# Side-chain replacements in a minibinder against FrzB

A tyrosine was the only aromatic residue at the site on the bacterial Frizzy aggregation protein FrzB, set among strands, loops and a few helical positions. The binder was a helical protein of 72 residues.

Target sequence: MDLLFFDIGATLYGTDASQVLRIDRALPEDLTLAELGLPHRGNRAIVFDTPEGEAHLKVDAVHGVRSIPVNSLRRMPPTAGAAAYAVGVCLEEARTVLLIDLVETARTQGRH

Starting binder: SMSVPQLAPRALKLMEQVENKDKVYLIIYEVHMLQVEAEKAEANGSKKEQKKVQKKVKRKLRKNIKKVEKLL

In silico complex, binder last:
């Protein structure tokens, strides 16, 4: 599976790169991970496809796409109490990275 | 003695050494959320709130480090 790696705050995240259309300059109206409550400190946004059209998520840095073996991925169990966009974990070699569902980030903020 | 930015990476690095990753990935999530909680307080909180959150987060990070150490 191809994962896009990016930072928000001091933390590294990954997401399914197949949903990513491009990386663009962040605009003031672009989405944030509101549950994190962190100020946006970089100038990048991930542009991704949703059923409602394109959405933009502000991120602090983008590191690129890597191919990750499926056996390095774990789904977030429902008992973890995780936020809806936090769907799994990548256990690649030297990194343990939280996996983000981009569409869910747009749904969550669009409903509030 | 150690700060949250020092403790959280240490916990994550220890978890990389655990052979059975299925036993640690929930701890990974908790460590991640503790880092976020500390960053959120630093960005938005008063100095009093920042100290309170730092103390809480450090305590929980040390507890998680001990849990991981038992799995090594």
């Amino acid at each position: 599976m191809d994962l896009l790696f990016f930072d928000i705050g001091a933390t590294l995240y990954g997401t399914d790169a197949s949903q990513v259309l491009r990386i663009d300059r962040a605009l003031p109206e672009d989405l944030t991970l509101a549950e994190l409550g962190l100020p946006h400190r970089g100038n990048r946004a991930i542009v991704f496809d949703t059923p409602e059209g394109e959405a933009h998520l502000k991120v602090d840095a983008v590191h690129g796409v890597r191919s990750i073996p499926v056996n390095s991925l774990r789904r977030m169990p429902p008992t973890a109490g995780a936020a809806a966009y936090a769907v799994g974990v990548c256990l690649e070699e030297a990194r343990t990275v939280l996996l983000i569902d981009l569409v869910e980030t747009a749904r969550t903020q669009g409903r509030h | 003695s150690m700060s949250v930015p020092q403790l959280a990476p240490r916990a994550l690095k220890l978890m990389e050494q655990v052979e059975n990753k299925d036993k640690v990935y929930l701890i990974i999530y908790e460590v991640h959320m503790l880092q976020v909680e500390a960053e959120k307080a630093e960005a938005n909180g008063s100095k009093k709130e920042q100290k309170k959150v730092q103390k809480k987060v450090k305590r929980k990070l040390r507890k998680n480090i001990k849990k991981v150490e038992k799995l090594l």

Every structure and binding outcome here came from computation, not experiment. Each candidate was built from, and compared with, the best design so far, called the reference. The first reference was the starting binder, which could not be placed reliably on the target.

## Candidate 1

With isoleucine in place of Leu12, glutamine in place of Tyr25 and leucine in place of Lys40, the binder was predicted to grip more loosely than the reference. The replacements spanned the first two helices, but neither design settled on the target, so contacts offered no explanation.

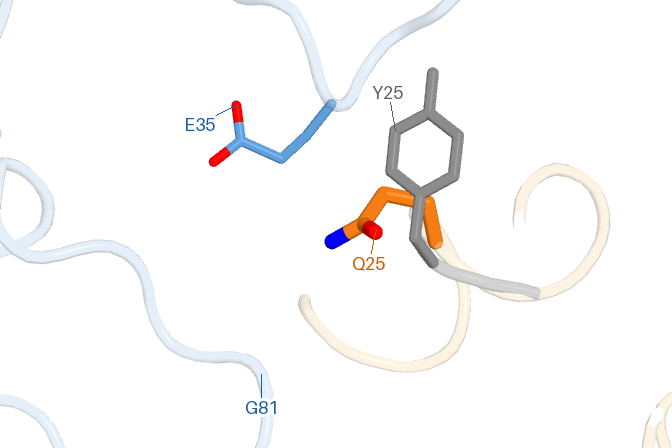
Glutamine (orange) in place of binder Tyr25 (gray, overlaid from the old binder), with target Glu35 and Gly81 (blue). The close-ups each come from a single predicted structure, whose polar contacts are dashed; the description keeps to bonds found in a majority of the models.

## Candidate 2

Tyrosine in place of Asp22 and threonine in place of Ile28 made predicted binding weaker. The binder's second helix lost a negative charge at one position and became more polar at the other, and its placement remained uncertain.

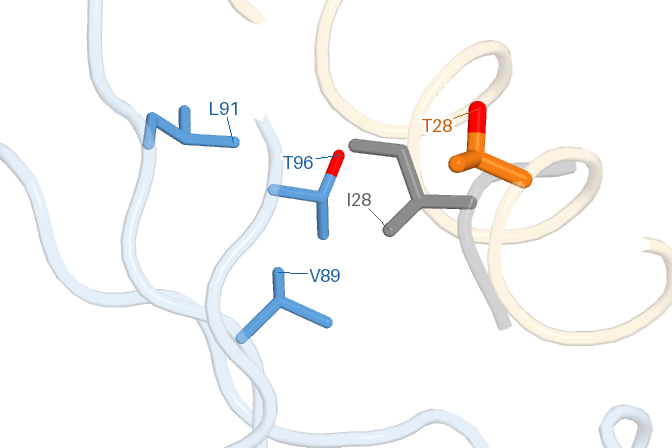
Threonine in place of binder Ile28, with target Val89, Leu91 and Thr96.

## Candidate 3

Isoleucine in place of Tyr25, glutamate in place of Tyr29 and phenylalanine in place of Lys40 were expected to lower affinity. Two aromatic rings left neighbouring turns of the binder's second helix, but no dependable structure showed which change mattered.

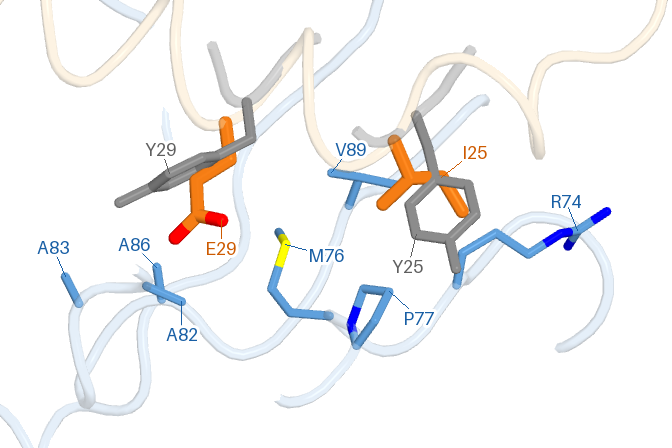
Glutamate in place of binder Tyr29 and isoleucine in place of Tyr25, with target Arg74, Met76, Pro77 and Ala82.

## Candidate 4

Carrying glutamine in place of Lys21 and isoleucine in place of His32, the binder was about unchanged in modelled binding. Its Gln21 grazed target Leu91, and its Ile32 only just reached target Thr11, Thr96 and Leu98. Such light contacts presumably buried little surface, and neither replacement was kept.

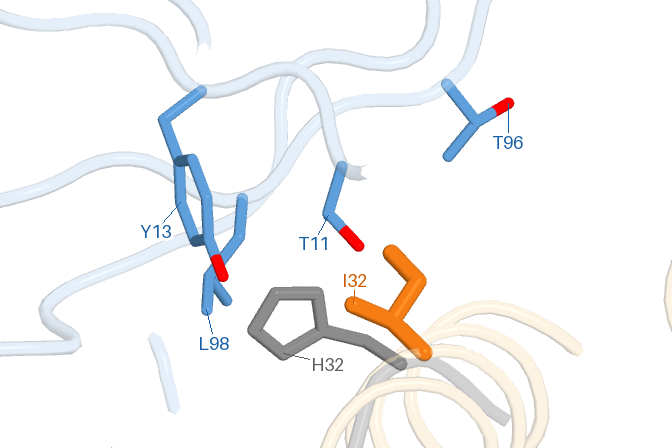
Isoleucine in place of binder His32, with target Thr11, Tyr13, Thr96 and Leu98.

## Candidate 5

When the binder carried phenylalanine in place of Tyr25 and proline in place of Tyr29, its computed affinity fell. No trustworthy contacts emerged. Proline lacks the backbone hydrogen that a helix uses for hydrogen bonding, so it may have distorted the second helix.

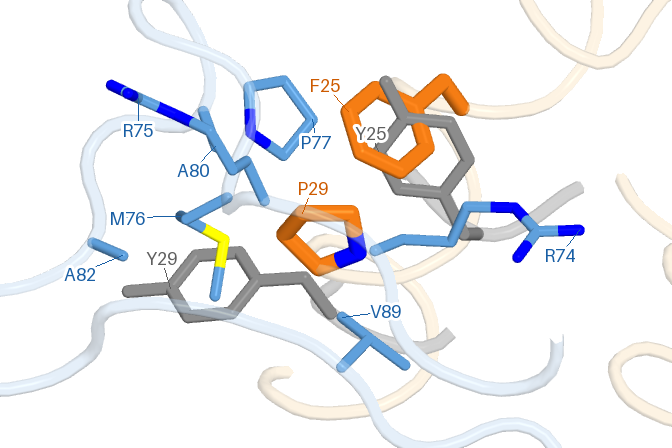
Proline in place of binder Tyr29 and phenylalanine in place of Tyr25, with target Arg74, Met76, Pro77 and Ala80.

## Candidate 6

With tryptophan in place of Asp22 and threonine in place of Ile28, the binder was predicted to bind worse. As in candidate 2, a large aromatic and a small polar residue arrived together, and the complex was too uncertain to separate their effects.

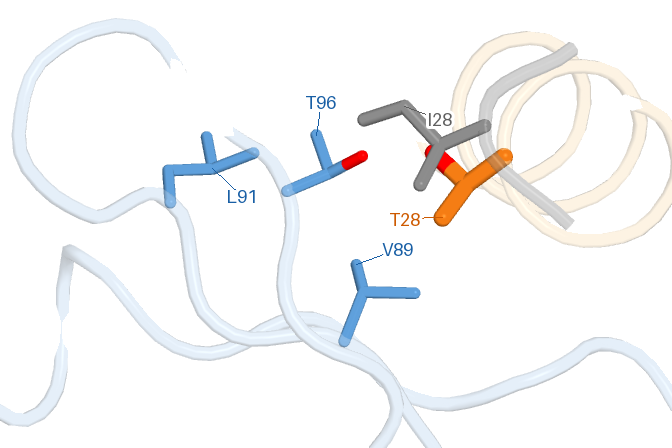
Threonine in place of binder Ile28, with target Val89, Leu91 and Thr96.

## Candidate 7

Once it had isoleucine in place of Lys21 and tyrosine in place of His32, the binder was expected to hold the target more loosely. Its second helix lost a positive charge and gained a larger ring, but without a settled binding position the cause stayed open.

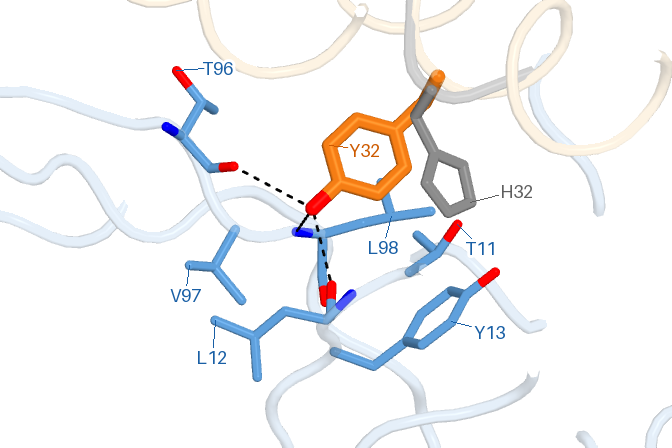
Tyrosine in place of binder His32, with target Thr11, Tyr13, Thr96 and Leu98.

## Candidate 8

Tryptophan in place of Asp22, serine in place of Ile28 and phenylalanine in place of Gln35 weakened predicted binding. Again there were no reliable contacts to interpret, and the starting binder remained the reference.

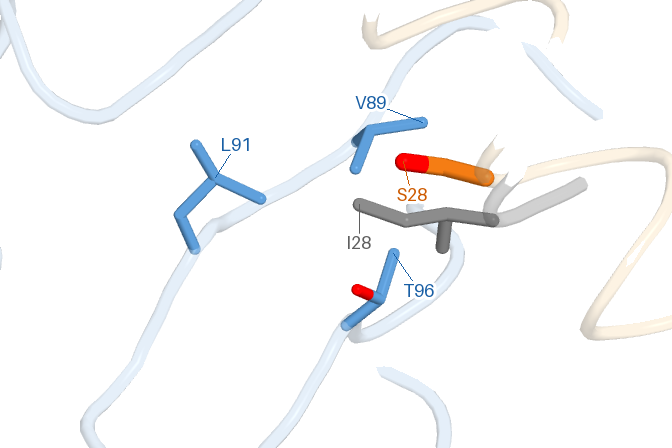
Serine in place of binder Ile28, with target Val89, Leu91 and Thr96.

## Candidate 9

Alanine in place of Tyr25 and glutamate in place of Gln54 were expected to raise affinity greatly, and this candidate became the reference. The binder now took a well-defined position, with its Ala25 against target loop residues Arg74 and Pro77. Its Glu54, on the third helix, made no consistent contact.

Alanine was therefore the likelier cause, although it was not tested alone. A methyl group plausibly let the second helix approach a loop that left too little room for tyrosine, or for the glutamine, isoleucine and phenylalanine tried earlier.

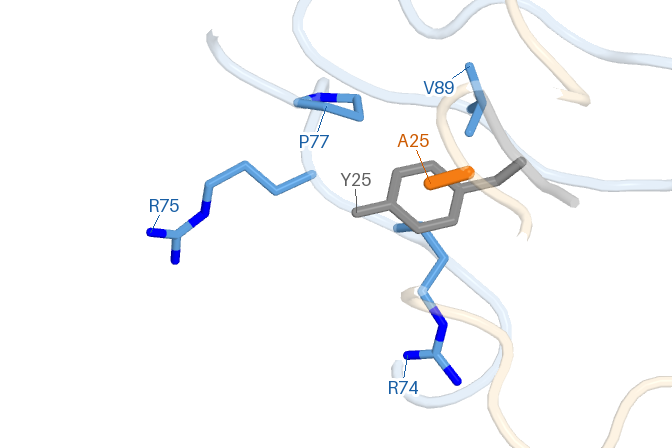
Alanine in place of binder Tyr25, with target Arg74, Arg75, Pro77 and Val89.

## Candidate 10

Carrying phenylalanine in place of His32, isoleucine in place of Gln35 and arginine in place of Glu39, the binder was severely impaired in modelled binding and lost its defined position. In the reference, binder His32 had hydrogen-bonded to target Tyr13 and Thr96, binder Gln35 to target Thr96, and binder Glu39 to the backbone of target Ala10. Two side chains became unable to hydrogen-bond and the third reversed its charge, which probably dismantled this network.

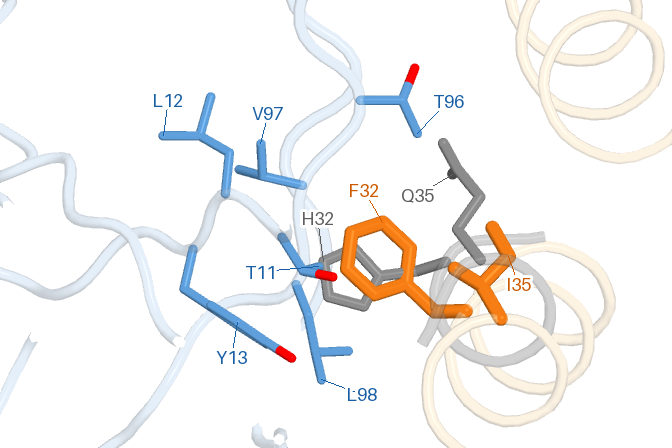
Phenylalanine in place of binder His32 and isoleucine in place of Gln35, with target Thr11, Tyr13, Thr96 and Leu98.

## Candidate 11

When the binder carried glutamate in place of Asp22, phenylalanine in place of Ile28 and asparagine in place of Glu39, its computed affinity fell sharply. Its Glu22 preserved the salt bridge to target Arg74, but the binder shifted.

Binder Ile28 had rested on target Val89, Leu91 and Thr96, whereas phenylalanine exchanged Leu91 for Val97. Binder position 39 left target Gly9, Ala10 and Leu38 for Glu35, and contacts with target Pro77 and Ala80 were lost. The bulky ring, the missing carboxylate or both may have displaced the helix.

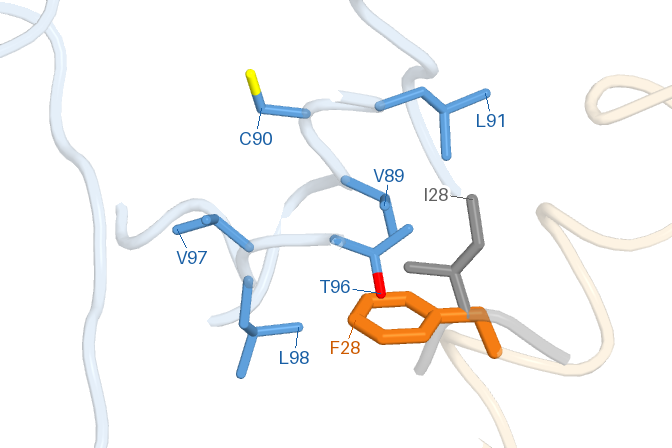
Phenylalanine in place of binder Ile28, with target Val89, Leu91, Thr96 and Val97.

## Candidate 12

With alanine in place of Leu12, tyrosine in place of Val36 and alanine in place of Glu39, the binder was predicted to bind far better and became the reference. On its first helix, Ala12 kept leucine's contacts with target Ala94 and Arg95 but gave up Leu91 and Thr96. Binder Glu16 now reached target Leu91, suggesting that the smaller residue let this helix settle closer.

Binder Tyr36 lay against target Leu36 and Leu38, as valine had, and added hydrogen bonds to the backbone of target Glu35 and Leu36. Binder Ala39 only brushed target Leu38, and the hydrogen bonds to target Ala10 and Tyr13 disappeared. The net gain could thus have concealed a cost.

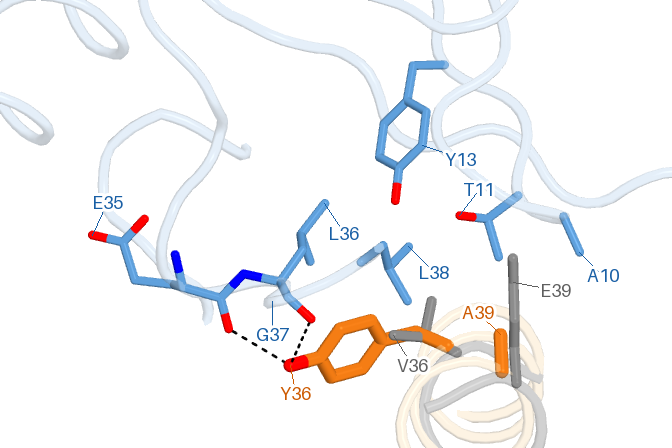
Tyrosine in place of binder Val36 and alanine in place of Glu39, with target Ala10, Glu35, Leu36 and Leu38.

## Candidate 13

Once it had isoleucine in place of Ala25 and histidine in place of Ile28, the binder was expected to grip more loosely than the reference. Both positions kept their partners, and histidine added a hydrogen bond to the backbone of target Val97. However, binder Ala12 lost target Ala94, and binder Met15 and Glu16 lost target Leu91. Extra bulk on the second helix may have lifted the first away.

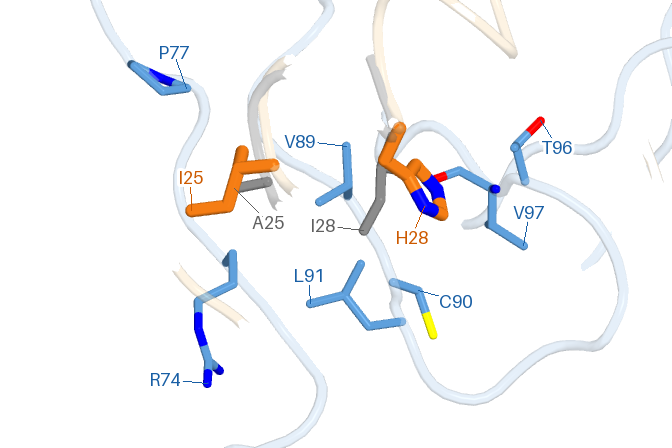
Histidine in place of binder Ile28 and isoleucine in place of Ala25, with target Arg74, Pro77, Val89, Leu91 and Val97.

## Candidate 14

Valine in place of Ile28, isoleucine in place of Ala39 and asparagine in place of Lys40 made little difference to predicted binding, so the reference stood. Valine, also branched and nonpolar, retained contact with target Val89, Leu91 and Thr96. Binder Ile39 met target Ala10, binder Asn40 met target Leu38, and binder His32 regained its bond to target Tyr13. These gains were perhaps offset as binder Ala43 and Asn44 parted from target Pro39 and Gly37, respectively.

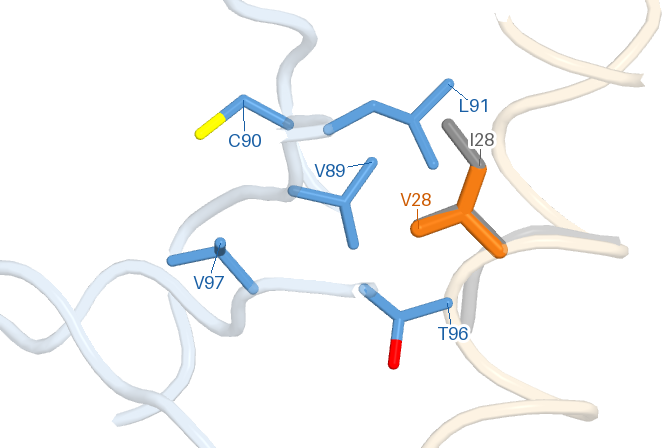
Valine in place of binder Ile28, with target Val89, Leu91 and Thr96.

## Candidate 15

Leucine in place of Met15, leucine in place of Ala25 and glycine in place of Lys40 were expected to lower affinity greatly. Binder Leu15 still met target Leu91. Binder Leu25 added target Val89 to alanine's partners, but binder Lys21 lost target Arg74, consistent with crowding beside that loop. Glycine gave up lysine's faint contacts with target Leu36 and Leu38 and may also have destabilised the helix.

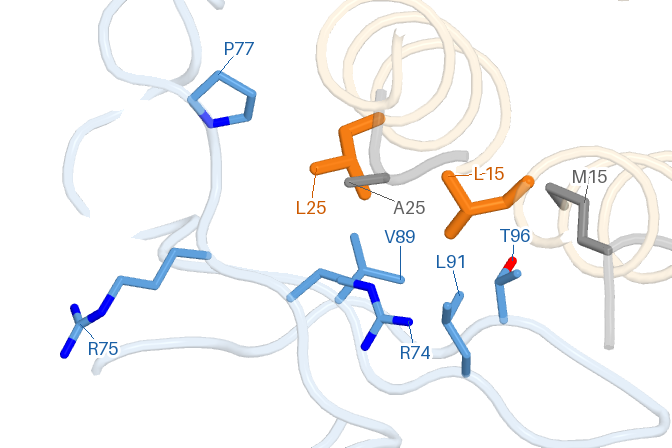
Leucines in place of binder Ala25 and Met15, with target Arg74, Pro77, Val89 and Leu91.

## Candidate 16

Carrying tryptophan in place of Asp22 and threonine in place of His32, the binder was greatly impaired in modelled binding and could no longer be placed reliably. Its Asp22 had formed the salt bridge to target Arg74. Its His32 had bridged two target strands, Thr11 to Tyr13 and Thr96 to Leu98, while hydrogen-bonding to Thr96. Tryptophan offered no charge and threonine was probably too short, so either loss could have mattered.

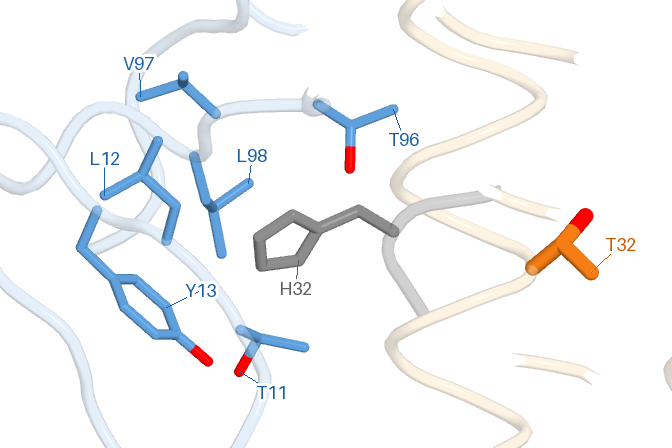
Threonine in place of binder His32, overlaid on the earlier complex, with target Thr11, Tyr13, Thr96 and Leu98.

## Candidate 17

When the binder carried lysine in place of Pro9, valine in place of Tyr36 and glutamate in place of Ala39, its computed affinity rose, and it became the reference. Lysine lay against target Ala94, which proline had only skimmed.

The other two replacements restored starting residues. Binder Val36 gave up tyrosine's hydrogen bonds but fitted against target Thr11, Leu36 and Leu38. Binder Glu39 again bonded to the backbone of target Ala10, and binder His32 to target Tyr13. This recovered network may have contributed alongside the lysine.

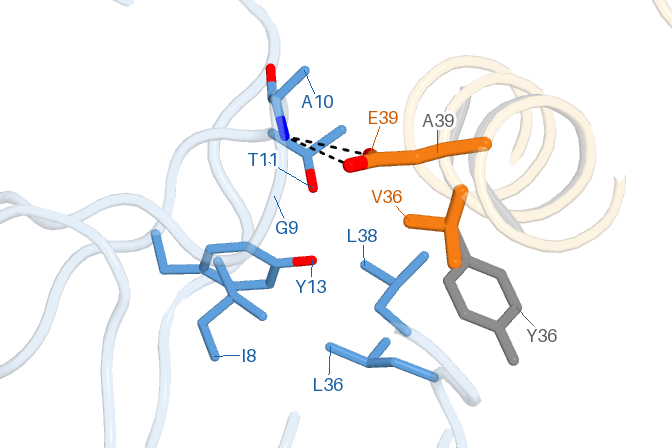
Valine in place of binder Tyr36 and glutamate in place of Ala39, with target Gly9, Ala10, Thr11, Leu36 and Leu38.

## The final design

Candidate 17 was the best overall, predicted to bind far better than the start. It carried lysine in place of Pro9, alanine in place of both Leu12 and Tyr25, and glutamate in place of Gln54.

Final binder: SMSVPQLAKRAAKLMEQVENKDKVALIIYEVHMLQVEAEKAEANGSKKEQKKVEKKVKRKLRKNIKKVEKLL

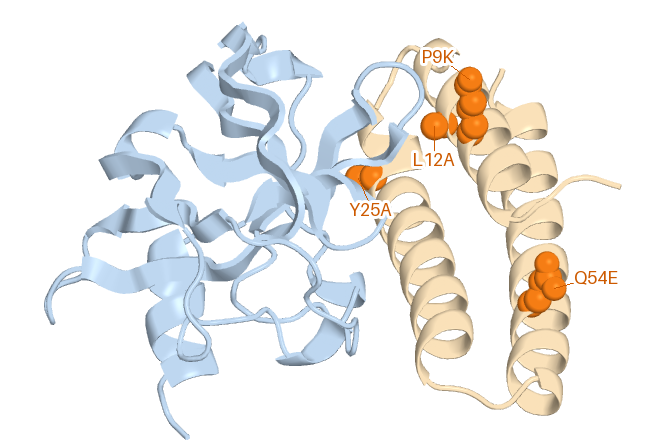
The final complex, with the target pale blue, the binder pale orange and side chains differing from the start as orange spheres.

## What the predictions favored

The binder's second helix carried most of the interface. Because replacements always came in groups, the preference at each position remained an inference.

Beside target Arg74 and Pro77, the predictions favored a very small residue at binder position 25 and an acidic one at 22. Over target Val89, Leu91 and Thr96, they favored isoleucine or valine at binder position 28. Binder His32, Gln35 and Glu39 supplied hydrogen bonds to the target's strands and adjoining loop, although Glu39 was dispensable in one combination. Binder Leu26 and Tyr29 covered nonpolar residues around target Ala80, and either valine or tyrosine at binder position 36 suited target Leu36 and Leu38.

On the binder's first helix, the predictions favored Lys9 together with a small Ala12, facing target Ala94. That pair alone separated the final design from candidate 9.

The changes to avoid in the binder were larger residues at 25, aromatics at 22, polar or aromatic residues at 28, removal of His32 from a well-seated interface, and proline or glycine within the second helix.